# Fitting a minibinder to a bacterial AMP-binding protein

The surface covered by this binder belongs to an AMP-binding protein from Gammaproteobacteria, possibly a single domain of it. It comprises a hydrophobic patch between helices, an exposed strand edge near the N-terminus, and a stretch of strands and loops bordered by charged residues.

Target sequence: DAIALCLGDQSISYAELNRQANRLAHHLIGQGIGPEVLVGVAVERSFDMVVSLLAVLKAGGAYVPLDPQYPRERLLHMLEDSGVRLVLTQSHVAMPLPEGMATVDLADALLALCPESDPQVTVFPQNLA

Starting binder sequence: SESPRPASYVALARALGYEDDPEERKELIEAQKKAANAKSLKEVLRIYSSYLKRHGIEVHLNN

Structure prediction before any mutation:
């Protein structure tokens, strides 16, 4: 299958990228992600960052990148003030989170149980035309 | 200013207002607007390709 992304000497095909993004998107939909819902993404620069971006969009949500290199108090203020409902995380990325913030760890084995099919909810609001 | 869906992009702009890079903030807002009308994974990747390249990820569109 055709190569979609390269990072250093690593690559991932369109088909594999789509499958991984679909699995995560289905999980996010089950967590209540959909139109108007902001999702923070605290994921290292990797194919997983792109999988996260695509999954949020496929679920109908809005992608908010979170840089764990920002000062702790700034990150907490962003999350408390912004309306972000859920943060995608990796266990090796130290990310300060407000108490009670919902999270999804990309290494969660339950993601492998999610469907690989395209989800039905893939559109943002149409107030741009 | 009172469109049926202004809250999603206003809320996104507020969330991104804490970014250090105002050009990346604008880029991400515009990309998500374009992505709402995208019909394929390749089109979404095309929309985000400059952003991804700055973050070290090369997008291949000519396959």
């Amino acid at each position: 299958d055709a190569i979609a992304l390269c990072l250093g000497d690593q690559s991932i095909s369109y088909a594999e990228l789509n499958r991984q993004a679909n699995r995560l998107a289905h999980h996010l939909i089950g967590q209540g992600i959909g139109p108007e819902v902001l999702v923070g993404v605290a994921v290292e620069r990797s194919f997983d960052m792109v999988v996260s971006l695509l999954a949020v969009l496929k679920a109908g949500g809005a992608y908010v990148p979170l840089d764990p290199q920002y000062p702790r108090e700034r990150l907490l203020h962003m999350l408390e003030d912004s309306g972000v409902r859920l943060v995608l995380t990796q266990s090796h990325v130290a990310m300060p989170l407000p108490e009670g913030m919902a999270t999804v760890d990309l290494a969660d084995a339950l993601l492998a149980l999610c469907p690989e099919s395209d989800p039905q909810v893939t559109v943002f609001p149409q107030n741009l035309a | 200013s009172e469109s049926p869906r202004p809250a999603s992009y206003v809320a996104l702009a507020r969330a991104l207002g804490y970014e250090d890079d105002p050009e990346e903030r604008k880029e991400l807002i515009e990309a998500q607007k374009k992505a709402a009308n995208a019909k394929s994974l390749k089109e979404v990747l095309r929309i985000y390709s400059s952003y991804l390249k700055r973050h070290g990820i090369e997008v291949h569109l000519n396959n």

The 63-residue minibinder lays its first helix across target Glu36, Val64 and Pro65, while its second meets target Ala62 and Tyr63. Its third helix covers the hydrophobic patch, and a short strand pairs with target Ala4 and Cys6.

All structures and binding effects here are computed, so they are plausible guesses and not measurements. Each variant is compared with the parent sequence, meaning the best design so far. Mutations always refer to the binder.

## The hydrophobic patch and the strand beside it

Upon mutating leucine 41 to threonine, leucine 45 to phenylalanine and leucine 52 to isoleucine, the complex is predicted to form less readily. Thr41 gives up packing against target Leu17 and hydrogen bonds to target Asn18 and Lys58. Phe45 additionally reaches target Ala4 and Val50, and Ile52 reaches target Leu53. The leucines may fit this greasy patch better despite the added contacts, and all three stay.

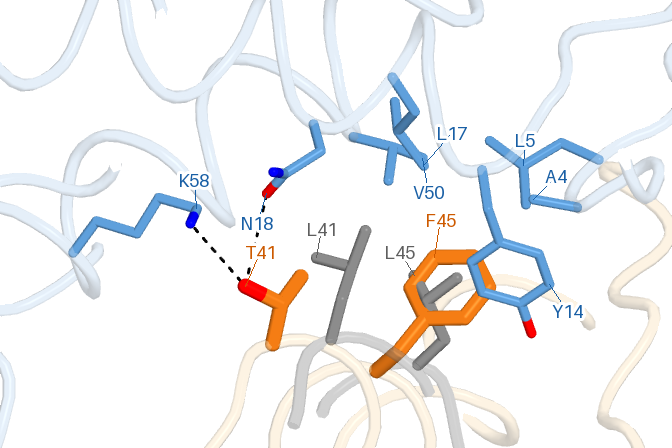
Leucine 45 to phenylalanine and leucine 41 to threonine, with old side chains gray, new ones orange, and target residues including Tyr14, Leu17 and Asn18 blue. These views use one predicted model apiece and draw its polar contacts as dashes; the text counts only contacts that most of the models share.

Incorporating proline 4 to arginine, histidine 55 to lysine and histidine 60 to isoleucine is expected to boost affinity. Ile60 keeps the backbone hydrogen bonds to target Ala4 and Tyr14 and extends its packing from target Cys6 to Ile3 and Ala4. Lys55 settles against target Met49 and Arg45, despite the like charge of the latter, while binder Arg4 finds no stable partner. No single mutation can take the credit, and all three enter the parent sequence.

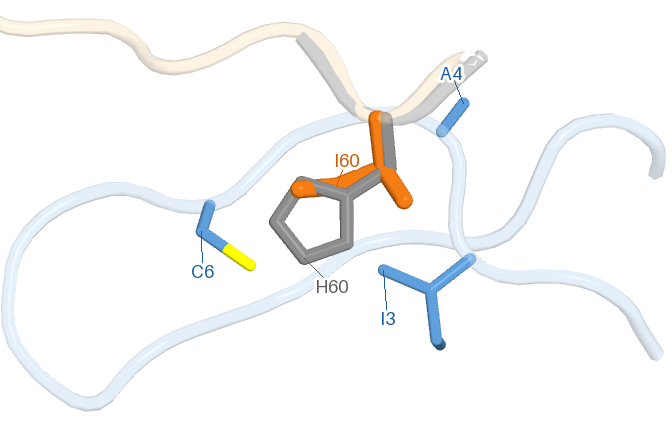
Histidine 60 to isoleucine beside target Ile3, Ala4 and Cys6.

The next variant carries tyrosine 9 to tryptophan, lysine 42 to methionine and glycine 56 to leucine. It is predicted to bind far more weakly than the parent sequence. It cannot be placed reliably on the target, so its contacts are unknown. In the parent, only Lys42 of the three has a firm partner, target Tyr14. Glycine permits turns that leucine resists, so a distorted loop before the binder's strand is one possible cause. The variant is dropped.

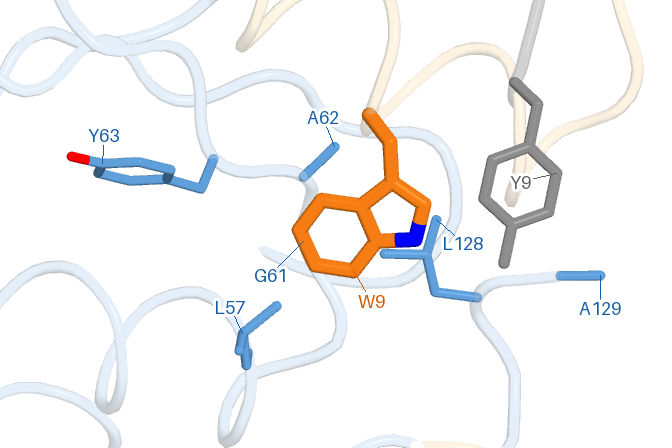
Tyrosine 9 to tryptophan, overlaid on the parent's pose, near target Gly61, Ala62 and Leu128.

For serine 8 to methionine with isoleucine 57 to phenylalanine, predicted affinity is similar to the parent's. Met8 stays against target Glu36 and extends to Ala62. Phe57 leaves target Leu5 and spreads over target Leu7, Arg45, Phe47 and Met49, while binder Leu45 loses target Leu5 and Leu54. Gains at the rim may be offset by losses at the centre, and the parent stands.

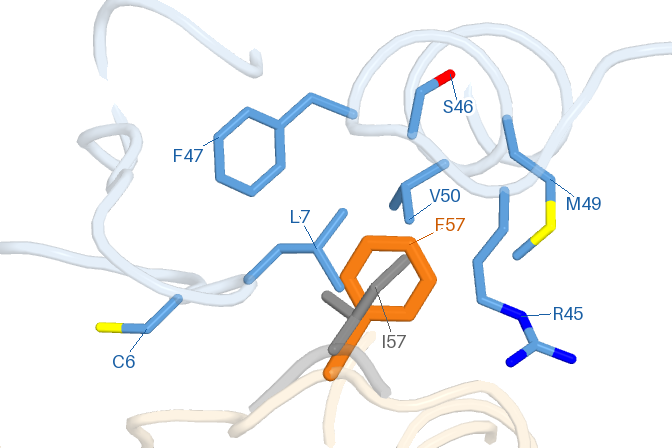
Isoleucine 57 to phenylalanine among target Leu7, Ser46, Phe47, Met49 and Val50.

## The first helix and the target loop around Tyr70

The binder with glutamate 2 to glycine and tyrosine 18 to isoleucine is expected to bind about as avidly as the parent. Position 2 has no lasting contact either way. Ile18 only grazes target Arg74, giving up the tyrosine's packing on target Met78 and hydrogen bond to Asp81, and binder Asp20 loses its salt bridge to target Arg74. The contacts do not explain why this costs so little. Neither mutation is kept.

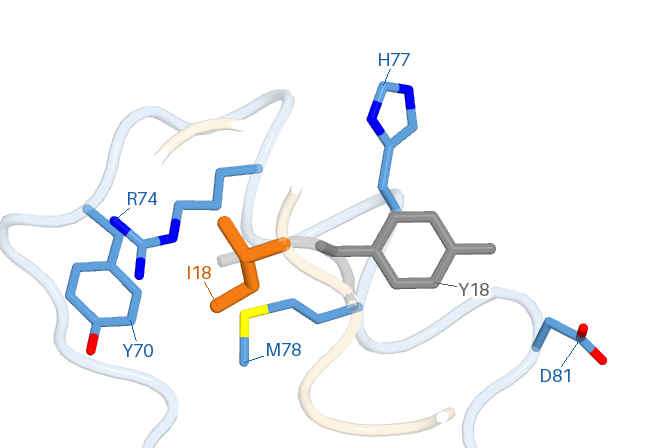
Tyrosine 18 to isoleucine near target Arg74, Met78 and Asp81.

Together, tyrosine 18 to phenylalanine, leucine 45 to glutamine and glutamate 58 to isoleucine make predicted binding far worse. No trustworthy arrangement of the complex emerges, and the parent remains. Position 18 has just tolerated a larger change, and binder Glu58 holds target Cys6 through its backbone. Suspicion therefore falls on Gln45, which puts a polar amide where leucine nestles among target Leu5, Tyr14, Leu17 and Leu54.

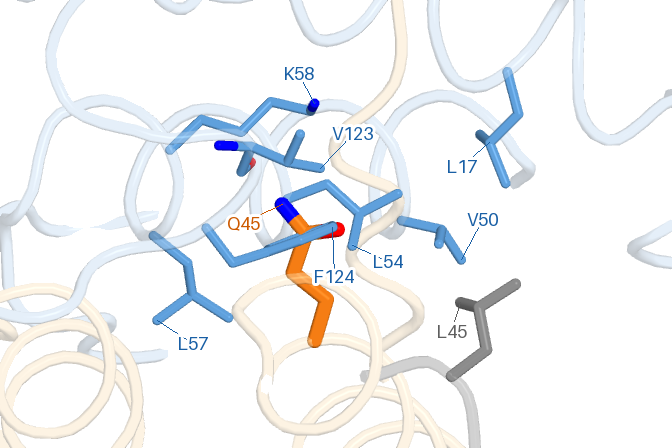
Leucine 45 to glutamine, overlaid on the parent's pose, near target Leu17, Val50 and Leu54.

Upon mutating serine 8 to methionine and glutamate 19 to methionine, the modelled complex forms more readily. Met8 again reaches target Ala62. Met19 loses the glutamate's hydrogen bond to target Tyr70, but binder Tyr18 now rests against target Tyr70 and Leu75. Releasing that bond may let the neighbouring ring settle more deeply. Since Met8 brings no net gain alongside Phe57, it cannot be credited alone. Both methionines join the parent sequence.

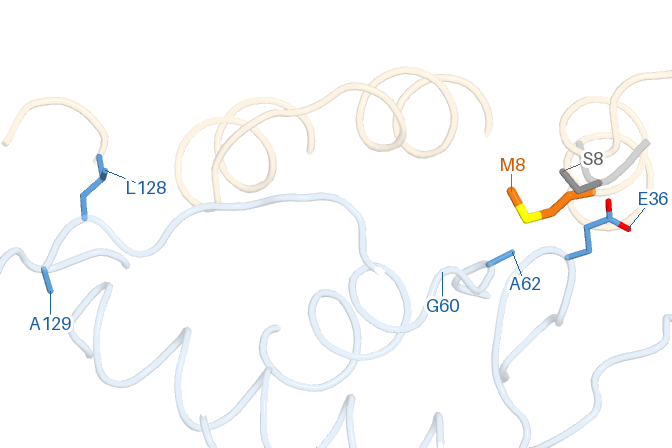
Serine 8 to methionine beside target Glu36, Gly60 and Ala62.

## The rim of the interface

A variant with aspartate 21 to asparagine and lysine 42 to arginine is computed to bind about as strongly as the new parent. Position 21 makes no steady contact in either form, and Arg42 lies against target Tyr14 just as lysine does. Either long, positively charged side chain seems to serve, and the parent is unchanged.

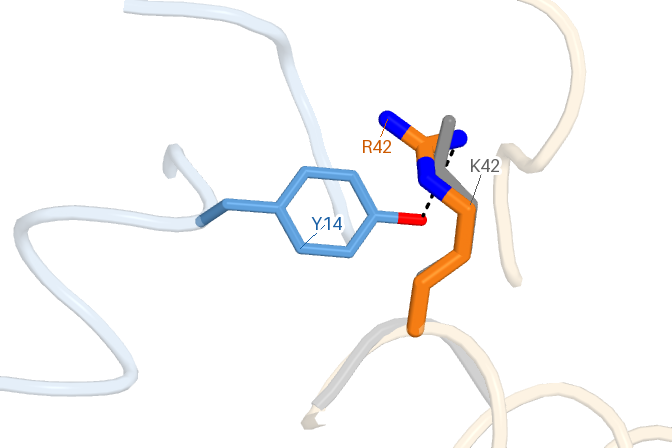
Lysine 42 to arginine beside target Tyr14.

With arginine 4 to tyrosine and asparagine 63 to threonine, predicted affinity is similar to the parent's. Tyr4 only brushes target Glu36, where this parent's arginine rests. Thr63 loosens its contact with target Ala2 and loses a hydrogen bond to the backbone of target Ile3. Chain ends are often mobile, which may make such contacts cheap to lose. Neither mutation is adopted.

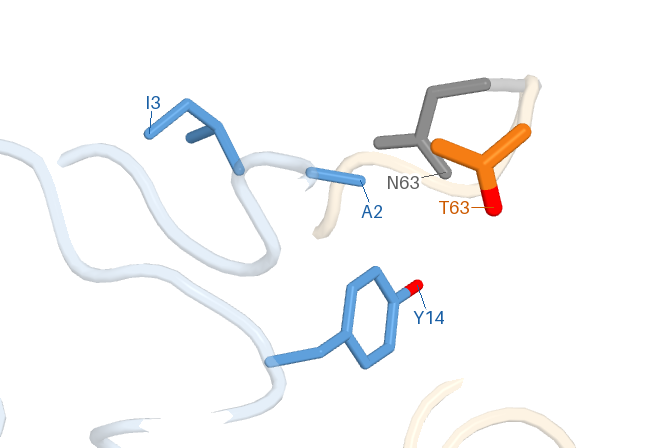
Asparagine 63 to threonine near target Ala2, Ile3 and Tyr14.

## The target strand from Ala62 to Pro65

The binder with glutamine 32 to leucine and alanine 38 to leucine is expected to bind far less avidly than the parent. Leu32 still touches target Ala62 but cannot reproduce the glutamine's hydrogen bonds to the backbone of target Gly61 and Tyr63. Leu38 loses the alanine's faint contact with target Val123 and Phe124, and binder Tyr18 shifts away from target Tyr70 and Leu75. Covering polar backbone groups without satisfying them is a likely penalty, though Leu38 may contribute. Both are discarded.

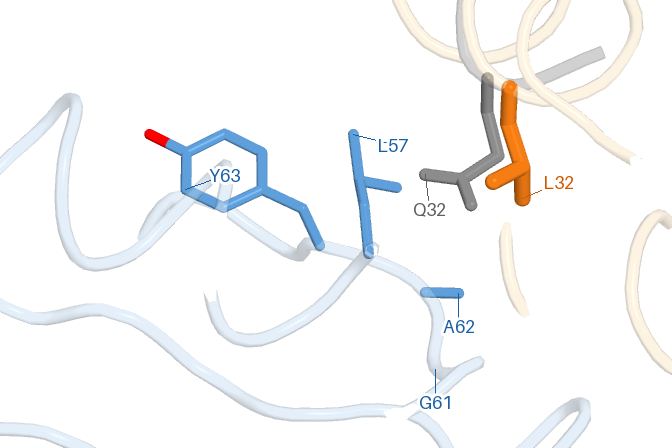
Glutamine 32 to leucine beside target Gly61, Ala62 and Tyr63.

Changing alanine 15 to tryptophan and aspartate 20 to phenylalanine makes predicted binding worse. Trp15 reaches beyond target Val64 to Met78, Leu79, Ser82 and Val84. However, Phe20 forfeits the salt bridge with target Arg74 and the backbone hydrogen bond to target Tyr70, and binder Tyr18 again loses target Tyr70 and Leu75. The extra hydrophobic surface apparently fails to repay these losses, so the parent stays.

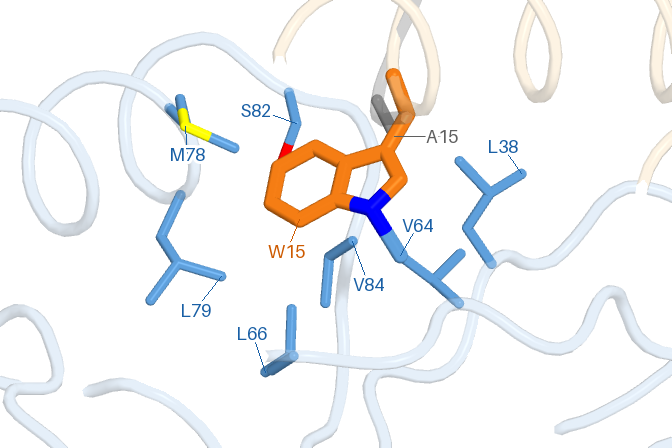
Alanine 15 to tryptophan among target Val64, Met78, Leu79, Ser82 and Val84.

## The paired strands and their neighbours

Incorporating leucine 41 to isoleucine, glycine 56 to lysine and isoleucine 60 to valine is predicted to leave affinity about the same. Ile41 keeps target Tyr14, Asn18 and Leu54, while Val60 preserves the backbone hydrogen bonds but no longer reaches target Cys6. Lys56 merely skims the surface, and its tolerance suggests that glycine is not essential in this loop. The parent is retained.

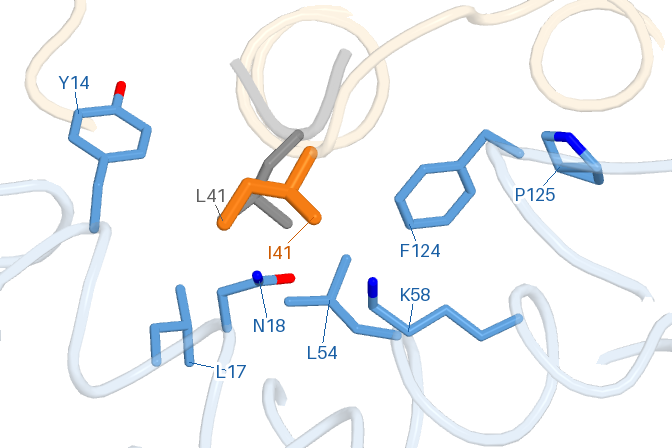
Leucine 41 to isoleucine near target Tyr14, Asn18 and Leu54.

A variant combining alanine 36 to glutamate with isoleucine 57 to phenylalanine is modelled as binding about as strongly as the parent. Glu36, like alanine, hardly meets target Val123. Phe57 again gains target Leu7, Phe47 and Met49 while binder Leu45 loses target Leu5 and Leu54. Seeing this trade twice suggests that the ring redistributes packing without improving it. Neither mutation is carried forward.

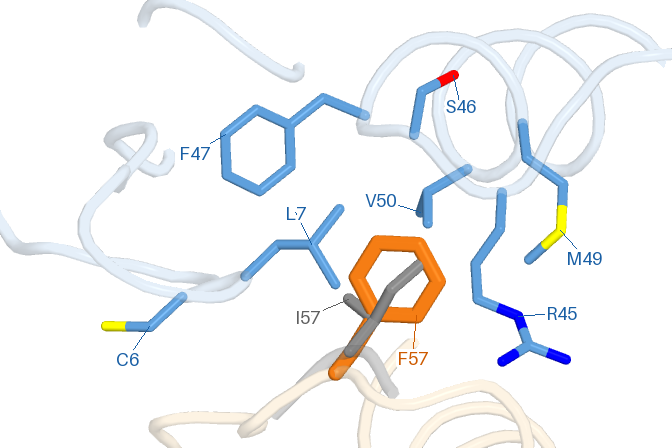
Isoleucine 57 to phenylalanine beside target Leu7, Phe47, Met49 and Val50.

For glutamate 58 to glutamine with valine 59 to isoleucine, computed affinity is similar to the parent's. Gln58 maintains the backbone pairing with target Cys6, and Ile59 sits against target Leu5 as valine does. The negative charge at binder position 58 appears dispensable, and the parent stands.

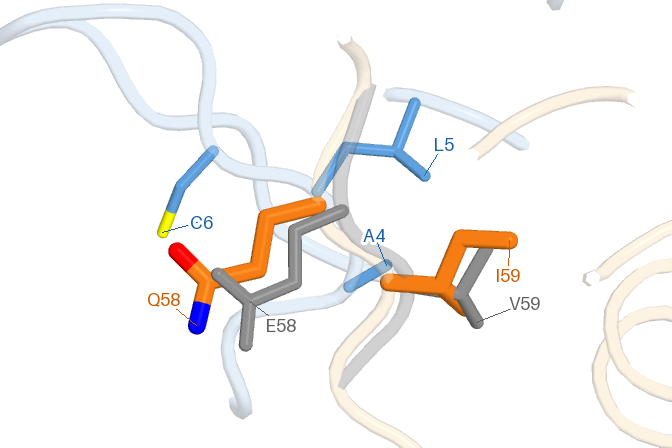
Glutamate 58 to glutamine and valine 59 to isoleucine along target Ala4, Leu5 and Cys6.

The binder with arginine 5 to tryptophan and glutamate 58 to leucine is expected to bind about as avidly as the parent. Trp5 lies against target Pro35 and Glu36, where arginine makes only a glancing contact, but brings no evident benefit. Leu58 still pairs with target Cys6, as befits a bond made by the main chain. Neither is kept.

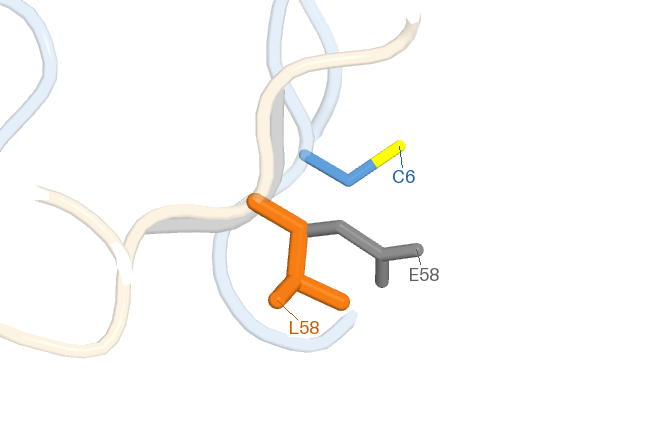
Glutamate 58 to leucine beside target Cys6.

## Helix faces around target Tyr63 and Pro65

Mutating leucine 16 to isoleucine and alanine 38 to proline makes modelled binding worse. Leu16 covers target Val64 and Pro65, whereas isoleucine, which branches closer to the backbone, scarcely reaches Pro65. Binder Pro38 loses the light touch on target Val123 and Phe124. Both variants that replace Ala38 fare poorly, so that loop may share the blame. The parent is unchanged.

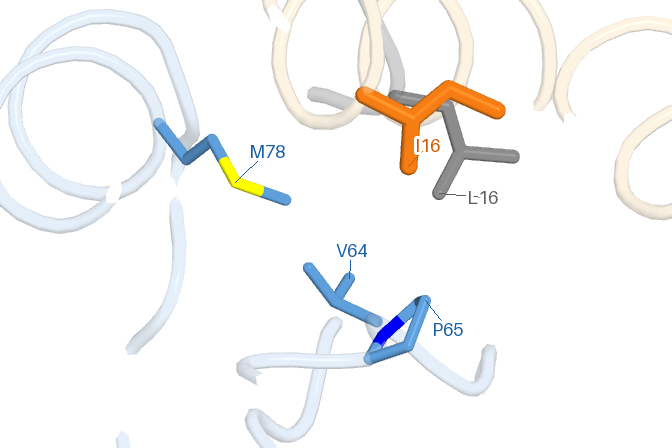
Leucine 16 to isoleucine near target Val64, Pro65 and Met78.

Upon mutating arginine 4 to serine, methionine 8 to isoleucine and isoleucine 60 to lysine, the complex is predicted to form about as readily. Ser4 still meets target Glu36, and Ile8 keeps target Glu36 and Ala62 while adding Leu38. Lys60 reproduces the isoleucine's backbone bonds and its packing on target Ile3, Ala4 and Cys6, presumably through its hydrocarbon stem. The parent remains.

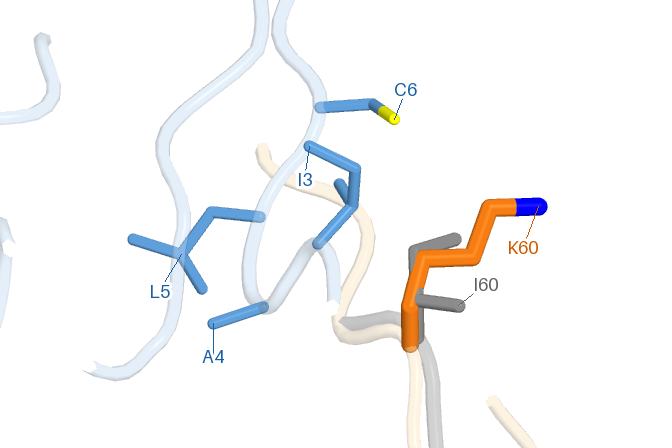
Isoleucine 60 to lysine along target Ile3, Ala4, Leu5 and Cys6.

Incorporating arginine 4 to methionine and tyrosine 48 to tryptophan is expected to reduce affinity. Met4 keeps target Glu36, and Trp48 adds target Leu54 to Leu53 and Leu57. Elsewhere, binder Ala11 loses target Leu38, binder Leu16 loses target Val64, and binder Tyr18 loses its hydrogen bond to the backbone of target Pro65. Because position 4 is otherwise tolerant, the likelier cause is the larger ring shifting the binder. The variant is set aside.

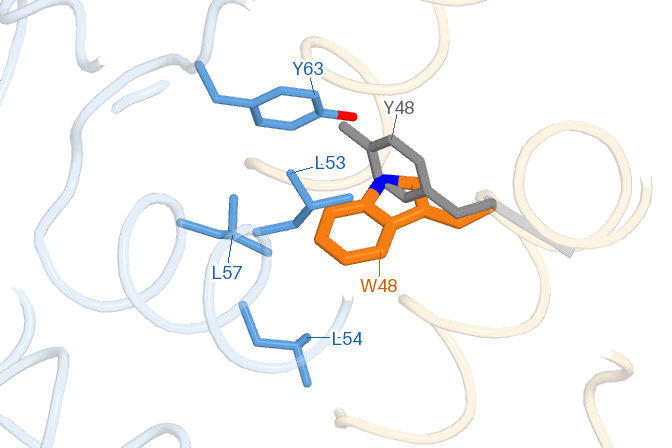
Tyrosine 48 to tryptophan among target Leu53, Leu54, Leu57 and Tyr63.

A variant with tyrosine 18 to tryptophan, glutamine 32 to asparagine and tyrosine 51 to aspartate is predicted to bind more weakly than the parent. Trp18 keeps most of the tyrosine's contacts but lacks its hydrogen bond to the backbone of target Asp67. The shorter Asn32 still bonds to target Tyr63 but misses Gly61, and Asp51 surrenders both packing and a hydrogen bond to target Tyr63. Any of these losses could matter, and the parent is retained.

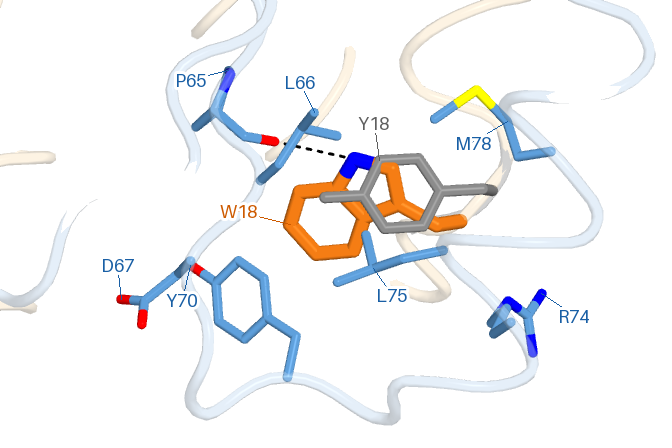
Tyrosine 18 to tryptophan among target Pro65, Asp67, Tyr70, Arg74 and Met78.

## What this surface asks of a binder

The best design carries proline 4 to arginine, serine 8 to methionine, glutamate 19 to methionine, histidine 55 to lysine and histidine 60 to isoleucine. Its predicted binding is far better than the starting design's, and its interface is modelled with confidence.

Final binder sequence: SESRRPAMYVALARALGYMDDPEERKELIEAQKKAANAKSLKEVLRIYSSYLKRKGIEVILNN

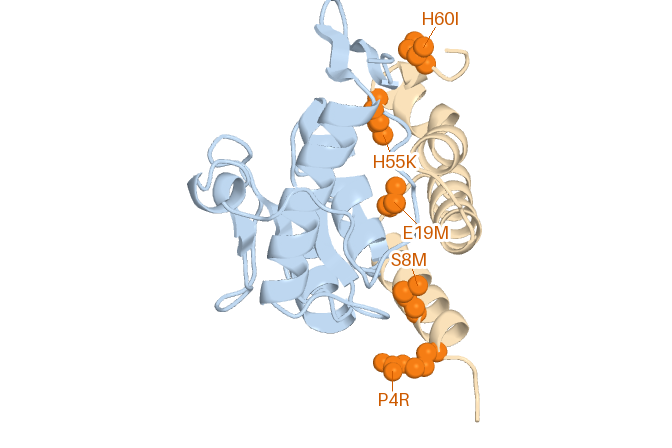
The final complex, with the target pale blue, the binder pale orange and side chains that differ from the start as orange spheres.

The predictions favor a third helix that meets the hydrophobic patch with aliphatic side chains at binder positions 41, 45 and 52 and tyrosines at 48 and 51. Beside it, they favor intact backbone pairing through binder positions 58 and 60, where varied side chains are accepted.

Across the rest of the surface, they favor binder Gln32, whose amide reaches the target backbone, together with a small residue at 15, leucine at 16 and aspartate at 20 opposite target Arg74. Methionine or isoleucine suits binder position 8, accompanied by Met19 and a well-seated Tyr18.

Most mutations appear only in combination, so the cautions are inferences. The predictions argue against polar residues in the hydrophobic patch, removing the amide at binder position 32, tryptophan at 15 or 48, and replacing Ala38. Extra contacts alone are a poor guide, because a larger side chain often gains them while established ones are lost elsewhere.